Researcher: The target is a ferroxidase from Neoptera: MTVLFKFGFRTIDKLTFNNLCAETLDSLSEYFEELIESTPHLKNADVTYSDGVLTVYFGQKYGTYVINRQTPNLQIWLSSPISGPKRYDFLCGTWVYKHDKTTLHSLLDIEIREIANREVDFEEKCSHAKMKV

The starting minibinder is: MTLPERVAAYRRTARIAAAIIGRFMEEKAGKGLTPDESEDVRAQLIAIIAKYEALKGGLSEVPESIYAPLRKLSPAELLALLRATLEADANQ

This is the structural model for those sequences.
Amino acid sequence: MTVLFKFGFRTIDKLTFNNLCAETLDSLSEYFEELIESTPHLKNADVTYSDGVLTVYFGQKYGTYVINRQTPNLQIWLSSPISGPKRYDFLCGTWVYKHDKTTLHSLLDIEIREIANREVDFEEKCSHAKMKV
Amino acid sequence: MTLPERVAAYRRTARIAAAIIGRFMEEKAGKGLTPDESEDVRAQLIAIIAKYEALKGGLSEVPESIYAPLRKLSPAELLALLRATLEADANQ
């Protein structure tokens, strides 16, 4: 019996993907809101989340993040004003960028810390944020 | 949401994404995009253009006839196309 099974070759079904993605975007939206409310220089920031698209506006200086569901690819897509576009696959319990194996939440921890000028912890505060090995 | 509301919401997302990707490409102009960066830029621009055109046409799915011509375009051509489309719609 030959099994062609690798992380990059196994796909989840669309229903499972949609549930994981919704939980992920819901928790990201919630933490972005909490962070903005608790960070004085970000009080004019804006979070919108609708139809699988999470948009976080940090003002003209820092720009806008777009994080969205891409069901045909079973991916979460990121447009970062700092690091540009990335596409994440659900692997090992979290959202992984195939080209360097970093996670969506780890990238946000790095970038949002700079914008918020404080400690942030997307990996601890958000759903499906840590790699499970 | 109604179809016109969905189109308007997606147009806003597309404008934001075009600005983000455009700035990213401008920052890379000296060295050019790596193959991985080019793959990501192309994939996102193709998907944005295709979904926007399908929504404007009232389609619930993006047909291959919309995707296929876009796959022939470079990152710069895709960005230029998206910007031209958005500019044309803003003047309506």
């Amino acid at each position: 019996m030959t099994v062609l099974f690798k992380f990059g070759f196994r796909t989840i079904d669309k229903l499972t993907f949609n549930n994981l993605c919704a939980e992920t975007l819901d928790s990201l939206s919630e933490y972005f809101e909490e962070l903005i409310e608790s960070t004085p220089h970000l009080k004019n920031a804006d979070v919108t989340y609708s139809d699988g698209v999470l948009t976080v506006y940090f003002g003209q200086k820092y720009g806008t993040y777009v994080i969205n569901r891409q069901t045909p690819n079973l991916q979460i897509w990121l447009s970062s004003p700092i690091s540009g576009p990335k596409r994440y696959d659900f692997l090992c319990g979290t959202w992984v960028y195939k080209h360097d194996k970093t996670t969506l939440h780890s990238l946000l921890d790095i970038e949002i810390r700079e914008i918020a000028n404080r400690e942030v912890d997307f990996e601890e505060k958000c759903s499906h944020a840590k790699m499970k090995v | 949401m109604t179809l016109p509301e969905r189109v308007a919401a997606y147009r806003r997302t597309a404008r934001i994404a075009a600005a983000i990707i455009g700035r990213f490409m401008e920052e890379k102009a000296g060295k050019g995009l790596t193959p991985d960066e080019s793959e990501d830029v192309r994939a996102q621009l193709i998907a944005i253009i295709a979904k926007y055109e399908a929504l404007k046409g009232g389609l619930s799915e993006v047909p291959e006839s919309i995707y296929a011509p876009l796959r022939k375009l470079s990152p710069a051509e895709l960005l230029a196309l998206l910007r031209a489309t958005l500019e044309a719609d803003a003047n309506q």

Modeller: All structures and binding effects here are computed rather than measured, so experiments could show something different.

Researcher: What does p.Phe24Leu/p.Asp40Leu/p.Ala43Gly do to the binder?

Modeller: That candidate is predicted to bind far worse, so the start remains the current lead. In the starting binder, Phe24 lies against the target's Ser83, Gly84 and Pro85, Asp40 forms a salt bridge with target Arg87 and a hydrogen bond with target Tyr97, and Ala43 rests on that same arginine. The candidate has no reliable docked structure, and the blame can't be divided among its substitutions.

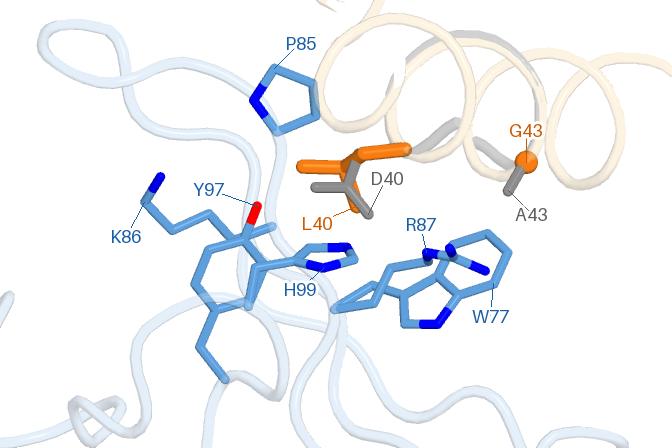
Substitutions p.Asp40Leu/p.Ala43Gly are overlaid on the earlier pose, with old side chains gray, new ones orange, and target residues including Pro85, Arg87 and Tyr97 blue. Here and below, any dashes link polar atoms that lie close in one sampled model; the description keeps to bonds found in a majority of the models.

Researcher: What about p.Thr13Ile, in the first helix?

Modeller: It is predicted to improve binding and becomes the current lead. Threonine only grazes the target's Val53 and Val66, whereas isoleucine settles against Val53. A larger, wholly nonpolar side chain probably suits these strand valines better than one bearing a hydroxyl.

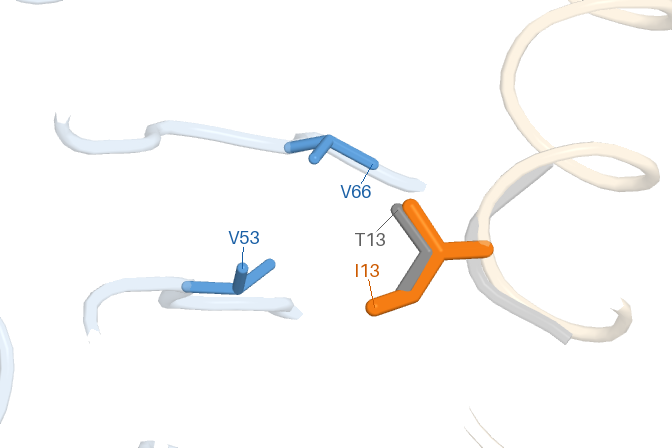
The p.Thr13Ile site is shown with target Val53 and Val66.

Researcher: And p.Ile20Arg, further along that helix?

Modeller: This is predicted to destabilize the complex severely, so the binder keeps Ile20. The isoleucine sits against target Ser79, and with arginine the binder can't be placed with confidence. A long, charged side chain may be hard to fit so close to the target's strand.

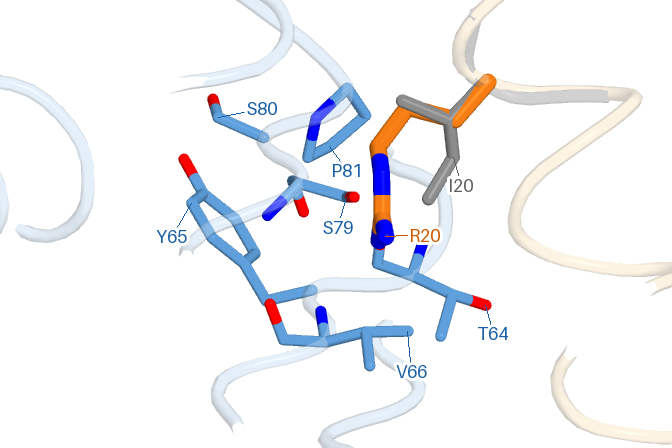
Here p.Ile20Arg is laid onto the earlier pose near target Val66, Ser79 and Pro81.

Researcher: How does p.Phe24Asn fare?

Modeller: It is predicted to be very harmful and is dropped. The phenyl ring covers target Ser83, Gly84 and Pro85, where a loop runs into a strand. No dependable pose emerges with asparagine, which is presumably too small and polar to replace a broad ring lying over glycine and proline.

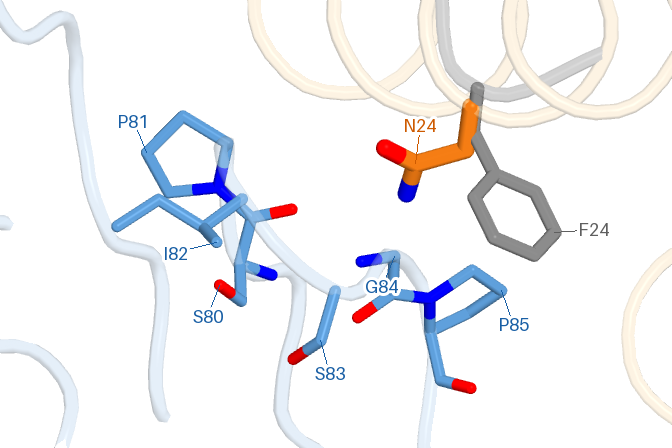
An overlay on the earlier pose shows p.Phe24Asn beside target Ser83, Gly84 and Pro85.

Researcher: In the second helix, what happens with p.Ala43Gln?

Modeller: The candidate is predicted to bind worse, and alanine stays. Both side chains touch target Arg87, but with glutamine the binder's Glu39 loses its salt bridges to target Arg87 and Lys98, and its Asp40 no longer leans on target Tyr97. The added bulk seems to disturb the charged network around it.

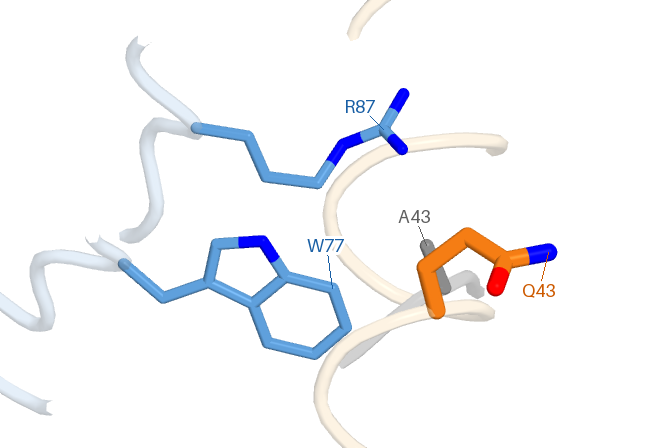
Target Trp77 and Arg87 are drawn with p.Ala43Gln.

Researcher: What is the effect of p.Ile16Lys?

Modeller: It is predicted to impair binding greatly, leaving the current lead in place. Ile16, on the binder's first helix, contacts target Thr64, while the lysine version has no trustworthy bound arrangement. Partly burying a charge against that uncharged strand residue is a plausible cost.

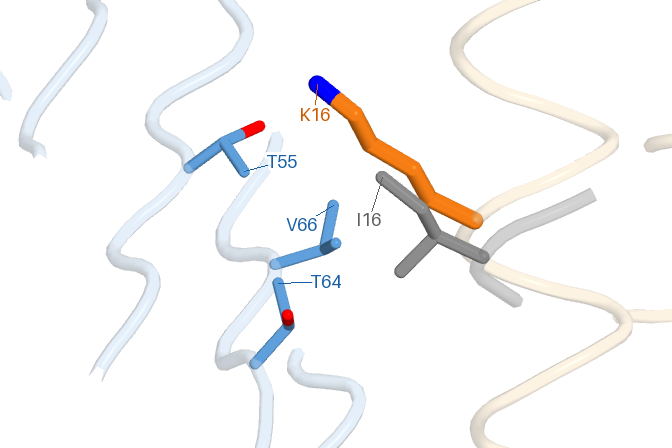
The view shows p.Ile16Lys with target Thr55, Thr64 and Val66.

Researcher: And p.Gln44Leu?

Modeller: This one is predicted to be harmless but no real help, so it isn't carried forward. The binder's Gln44 touches target Trp77 and Pro85, and hydrogen bonds to target Ser79 and the backbone of Leu78 and Lys86. Leucine retains only the Trp77 contact. Elsewhere, binder Arg23 gains a hydrogen bond to the backbone of target Pro81, and binder Asp40 stops resting on target Tyr97. Perhaps glutamine's hydrogen bonds barely repay the cost of taking its amide out of water.

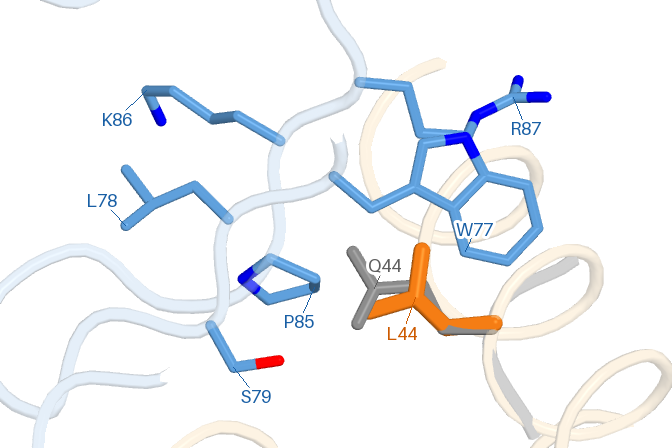
Substitution p.Gln44Leu appears among target Trp77, Leu78, Ser79, Pro85 and Lys86.

Researcher: Back at position 16, what does p.Ile16Asn do?

Modeller: It is predicted to be harmful, though less so than lysine, and isoleucine is retained. The packing against target Thr64 gives way to glancing contact with target Thr55, Thr64 and Val66. Together, the two results suggest that this spot prefers a nonpolar side chain large enough to meet the strands.

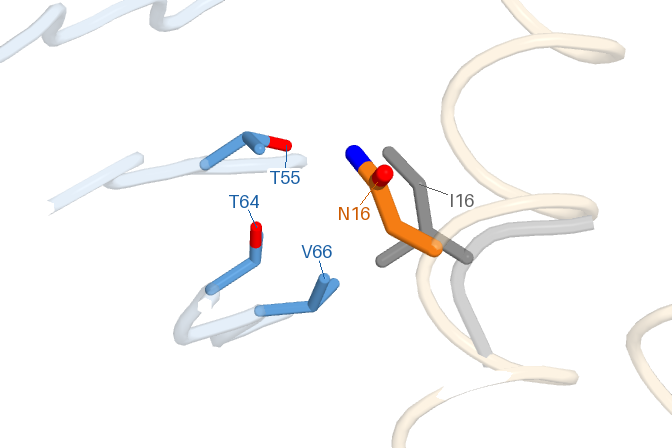
Target Thr55, Thr64 and Val66 surround p.Ile16Asn.

Researcher: How about p.Asp36Thr/p.Glu39Ser/p.Ala43Trp?

Modeller: The combination is predicted to destabilize the complex and is set aside. Binder Thr36 still touches target His99 but lacks aspartate's hydrogen bond to it. Serine at 39 offers a hydrogen bond to target Arg87 in place of salt bridges to Arg87 and Lys98, and tryptophan at 43 meets Arg87 as alanine does. Lost charge pairing could explain the result, though no substitution is isolated here.

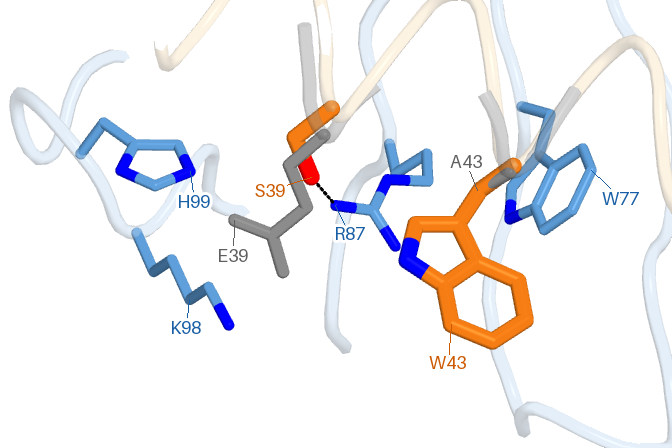
The pair p.Glu39Ser/p.Ala43Trp is shown with target Trp77, Arg87, Lys98 and His99.

Researcher: What comes of p.Asp40His?

Modeller: It is predicted to bind much worse, so the binder holds on to Asp40. Aspartate pairs with target Arg87, hydrogen bonds to target Tyr97, and nestles against that tyrosine and target Pro85. With histidine, the binder's placement is uncertain. A bulkier, mostly neutral ring probably can't stand in for a compact negative charge beside the arginine.

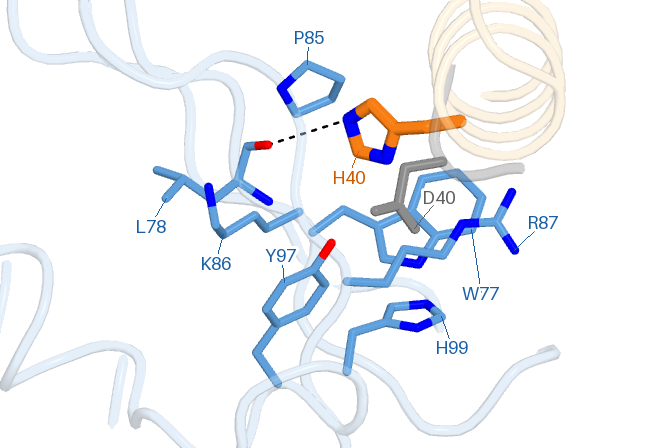
Superimposed on the earlier pose, p.Asp40His appears with target Pro85, Arg87 and Tyr97.

Researcher: And p.Gln44Phe?

Modeller: This candidate is predicted to bind far better and takes over as the current lead. Phenylalanine gives up glutamine's hydrogen bonds but lies against target Trp77, Leu78, Pro85, Lys86 and Arg87. Binder Ile20 also reaches target Pro81, although binder Asp40 and Val41 lose their packing on target Pro85, and Asp40 its packing on target Tyr97. Since leucine brings no gain, the broad, flat ring probably matters more than hydrophobicity alone.

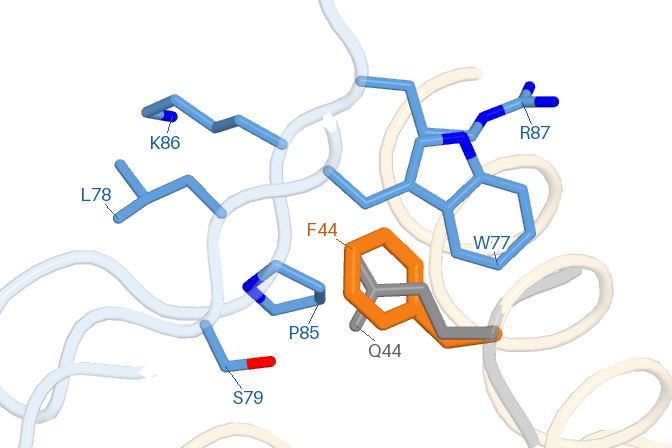
The close-up shows p.Gln44Phe with target Trp77, Leu78, Pro85, Lys86 and Arg87.

Researcher: What does p.Ala17Leu/p.Ile20Lys/p.Glu39Asp give?

Modeller: It is predicted to impair binding sharply, and none of it is kept. In the current lead, Ala17 has no consistent target contact, Ile20 touches target Ser79 and Pro81, and Glu39 pairs with target Arg87 and Lys98. The candidate yields no convincing complex. Lysine at 20 recalls the arginine result, but the other substitutions may contribute.

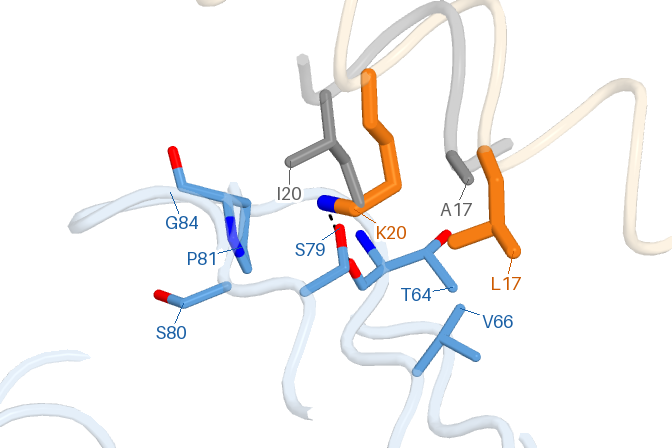
Substitutions p.Ala17Leu/p.Ile20Lys are drawn with target Val66, Ser79 and Pro81.

Researcher: And p.Glu37Gln/p.Phe44Gln/p.Pro69Ala?

Modeller: These are predicted to be very harmful together, so the current lead stands. The binder's Glu37 and its third-helix Pro69 make no lasting contact with the target, whereas its Phe44 spans the strands carrying target Trp77 and Pro85. There is no reliable pose to inspect, but losing the ring is the likely main cost, given the earlier direct comparison of glutamine and phenylalanine.

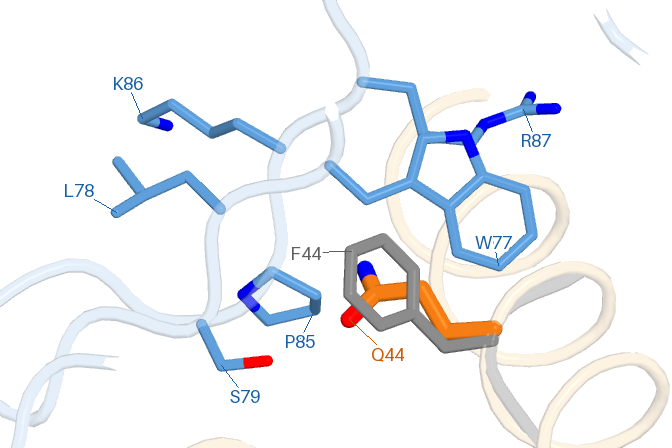
On the earlier pose, p.Phe44Gln is overlaid near target Trp77, Pro85 and Arg87.

Researcher: How does p.Ala17Gln/p.Asp36Gly/p.Lys51Glu compare?

Modeller: It is predicted to stabilize the complex, and all three substitutions enter the current lead. Two previously unengaged binder positions now reach the target: Gln17 touches target Val66 and hydrogen bonds to Ser79, and Glu51 hydrogen bonds to target Gln70. Glycine at 36 loses aspartate's hydrogen bond to target His99 and hardly meets it, but binder Glu39 picks up a bond to that histidine, and binder Asp40 rests on target Tyr97 again. The new polar contacts may drive the gain, but the credit belongs to the set.

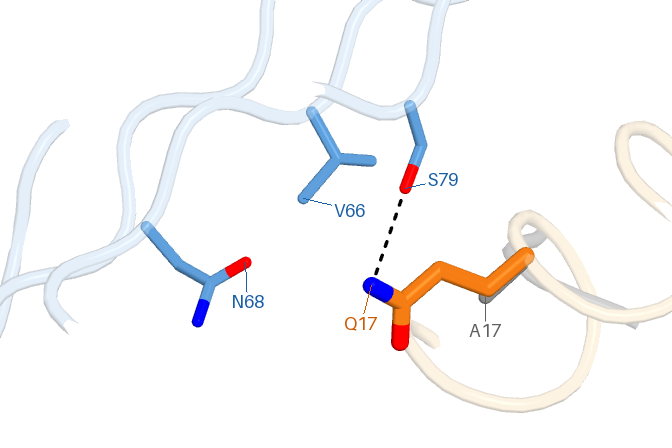
Target Val66, Asn68 and Ser79 are shown around p.Ala17Gln.

Researcher: What about p.Ile16Tyr/p.Phe44Glu/p.Ala47Arg?

Modeller: That candidate is predicted to bind far worse and is not adopted. Of phenylalanine's contacts, glutamate keeps only target Trp77. Tyrosine at 16 adds target Thr55 to the Thr64 contact, and arginine at 47 adds target Gln70 to Trp77, while binder Glu51 loses its hydrogen bond to Gln70. Binder Asp40 and Val41 regain target Pro85. Putting a charge where the ring sits is probably costly, though its share can't be separated.

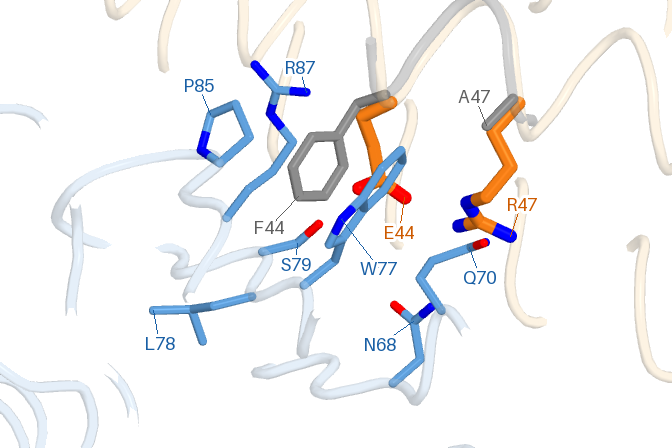
The pair p.Phe44Glu/p.Ala47Arg appears with target Gln70, Trp77 and Pro85.

Researcher: And p.Phe44His on its own?

Modeller: It is predicted to leave binding about unchanged, and phenylalanine stays. Histidine preserves the packing against target Trp77, Pro85, Lys86 and Arg87, and meets target Leu78 through a backbone hydrogen bond instead. Binder Asp40 and Val41 gain contact with target Pro85, while binder Ile20 loses target Ser80. This supports the idea that the site favors a flat ring, even a polar one.

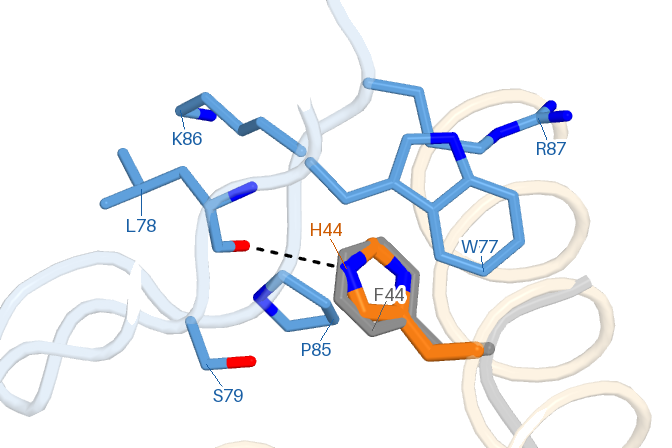
Here p.Phe44His is seen with target Trp77, Leu78, Pro85, Lys86 and Arg87.

Researcher: What happens with p.Gln17Trp/p.Phe24Gln/p.Phe44Met?

Modeller: It is predicted to destabilize the complex greatly, so the current lead is unchanged. Tryptophan at 17 trades glutamine's Val66 contact and Ser79 hydrogen bond on the target for a bond to Asn68 and packing on Asn68, Trp77, Leu78 and Ser79. Glutamine at 24 keeps target Pro85 but loses Ser83 and Gly84, and methionine at 44 loses target Leu78. Binder Ile16 also leaves target Thr64, and binder Ile20 leaves target Ser80 and Pro81. Removing both phenyl rings may be responsible, or the tryptophan may displace the first helix.

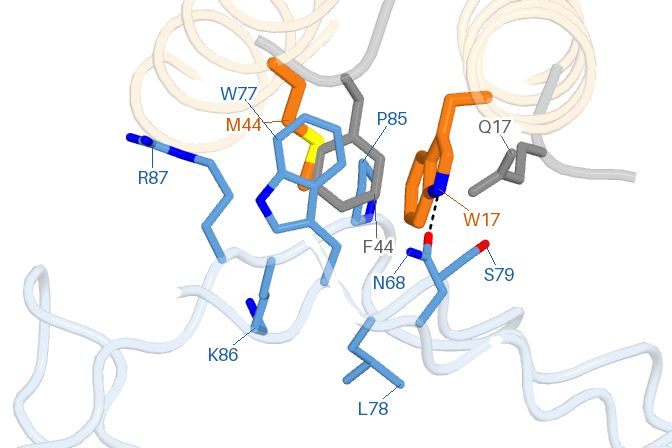
Substitutions p.Gln17Trp/p.Phe44Met are shown with target Asn68, Trp77, Leu78, Ser79 and Pro85.

Researcher: Which design ranks highest overall?

Modeller: The one carrying p.Thr13Ile/p.Ala17Gln/p.Asp36Gly/p.Gln44Phe/p.Lys51Glu, which is predicted to bind far better than the start and has a confidently modelled interface. Its sequence is: MTLPERVAAYRRIARIQAAIIGRFMEEKAGKGLTPGESEDVRAFLIAIIAEYEALKGGLSEVPESIYAPLRKLSPAELLALLRATLEADANQ

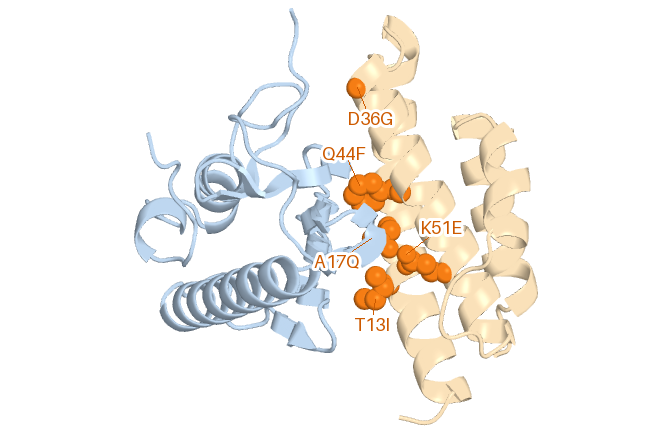
The whole final complex is shown with the target pale blue, the binder pale orange, and side chains that differ from the start as orange spheres.

Researcher: So what does this target want from a binder?

Modeller: The predictions favor a flat ring at binder position 44, phenylalanine or histidine, against target Trp77 and Pro85 through Arg87. Along the first helix they favor phenylalanine at 24 over the target's Ser83 to Pro85 stretch, and isoleucines at 13, 16 and 20 against target Val53, Thr64 and the Ser79 to Pro81 segment, respectively.

Around target Arg87, Tyr97 and Lys98, they favor aspartate at binder position 40 and a small alanine at 43. Glutamate at 39 appears to complete that network, and glutamine at 17 and glutamate at 51 add hydrogen bonds, though these three positions change only in combinations. The things to avoid, by these predictions, are positive charge at 16 or 20, a small polar residue at 16 or 24, extra bulk at 43, and loss of the carboxylate at 40.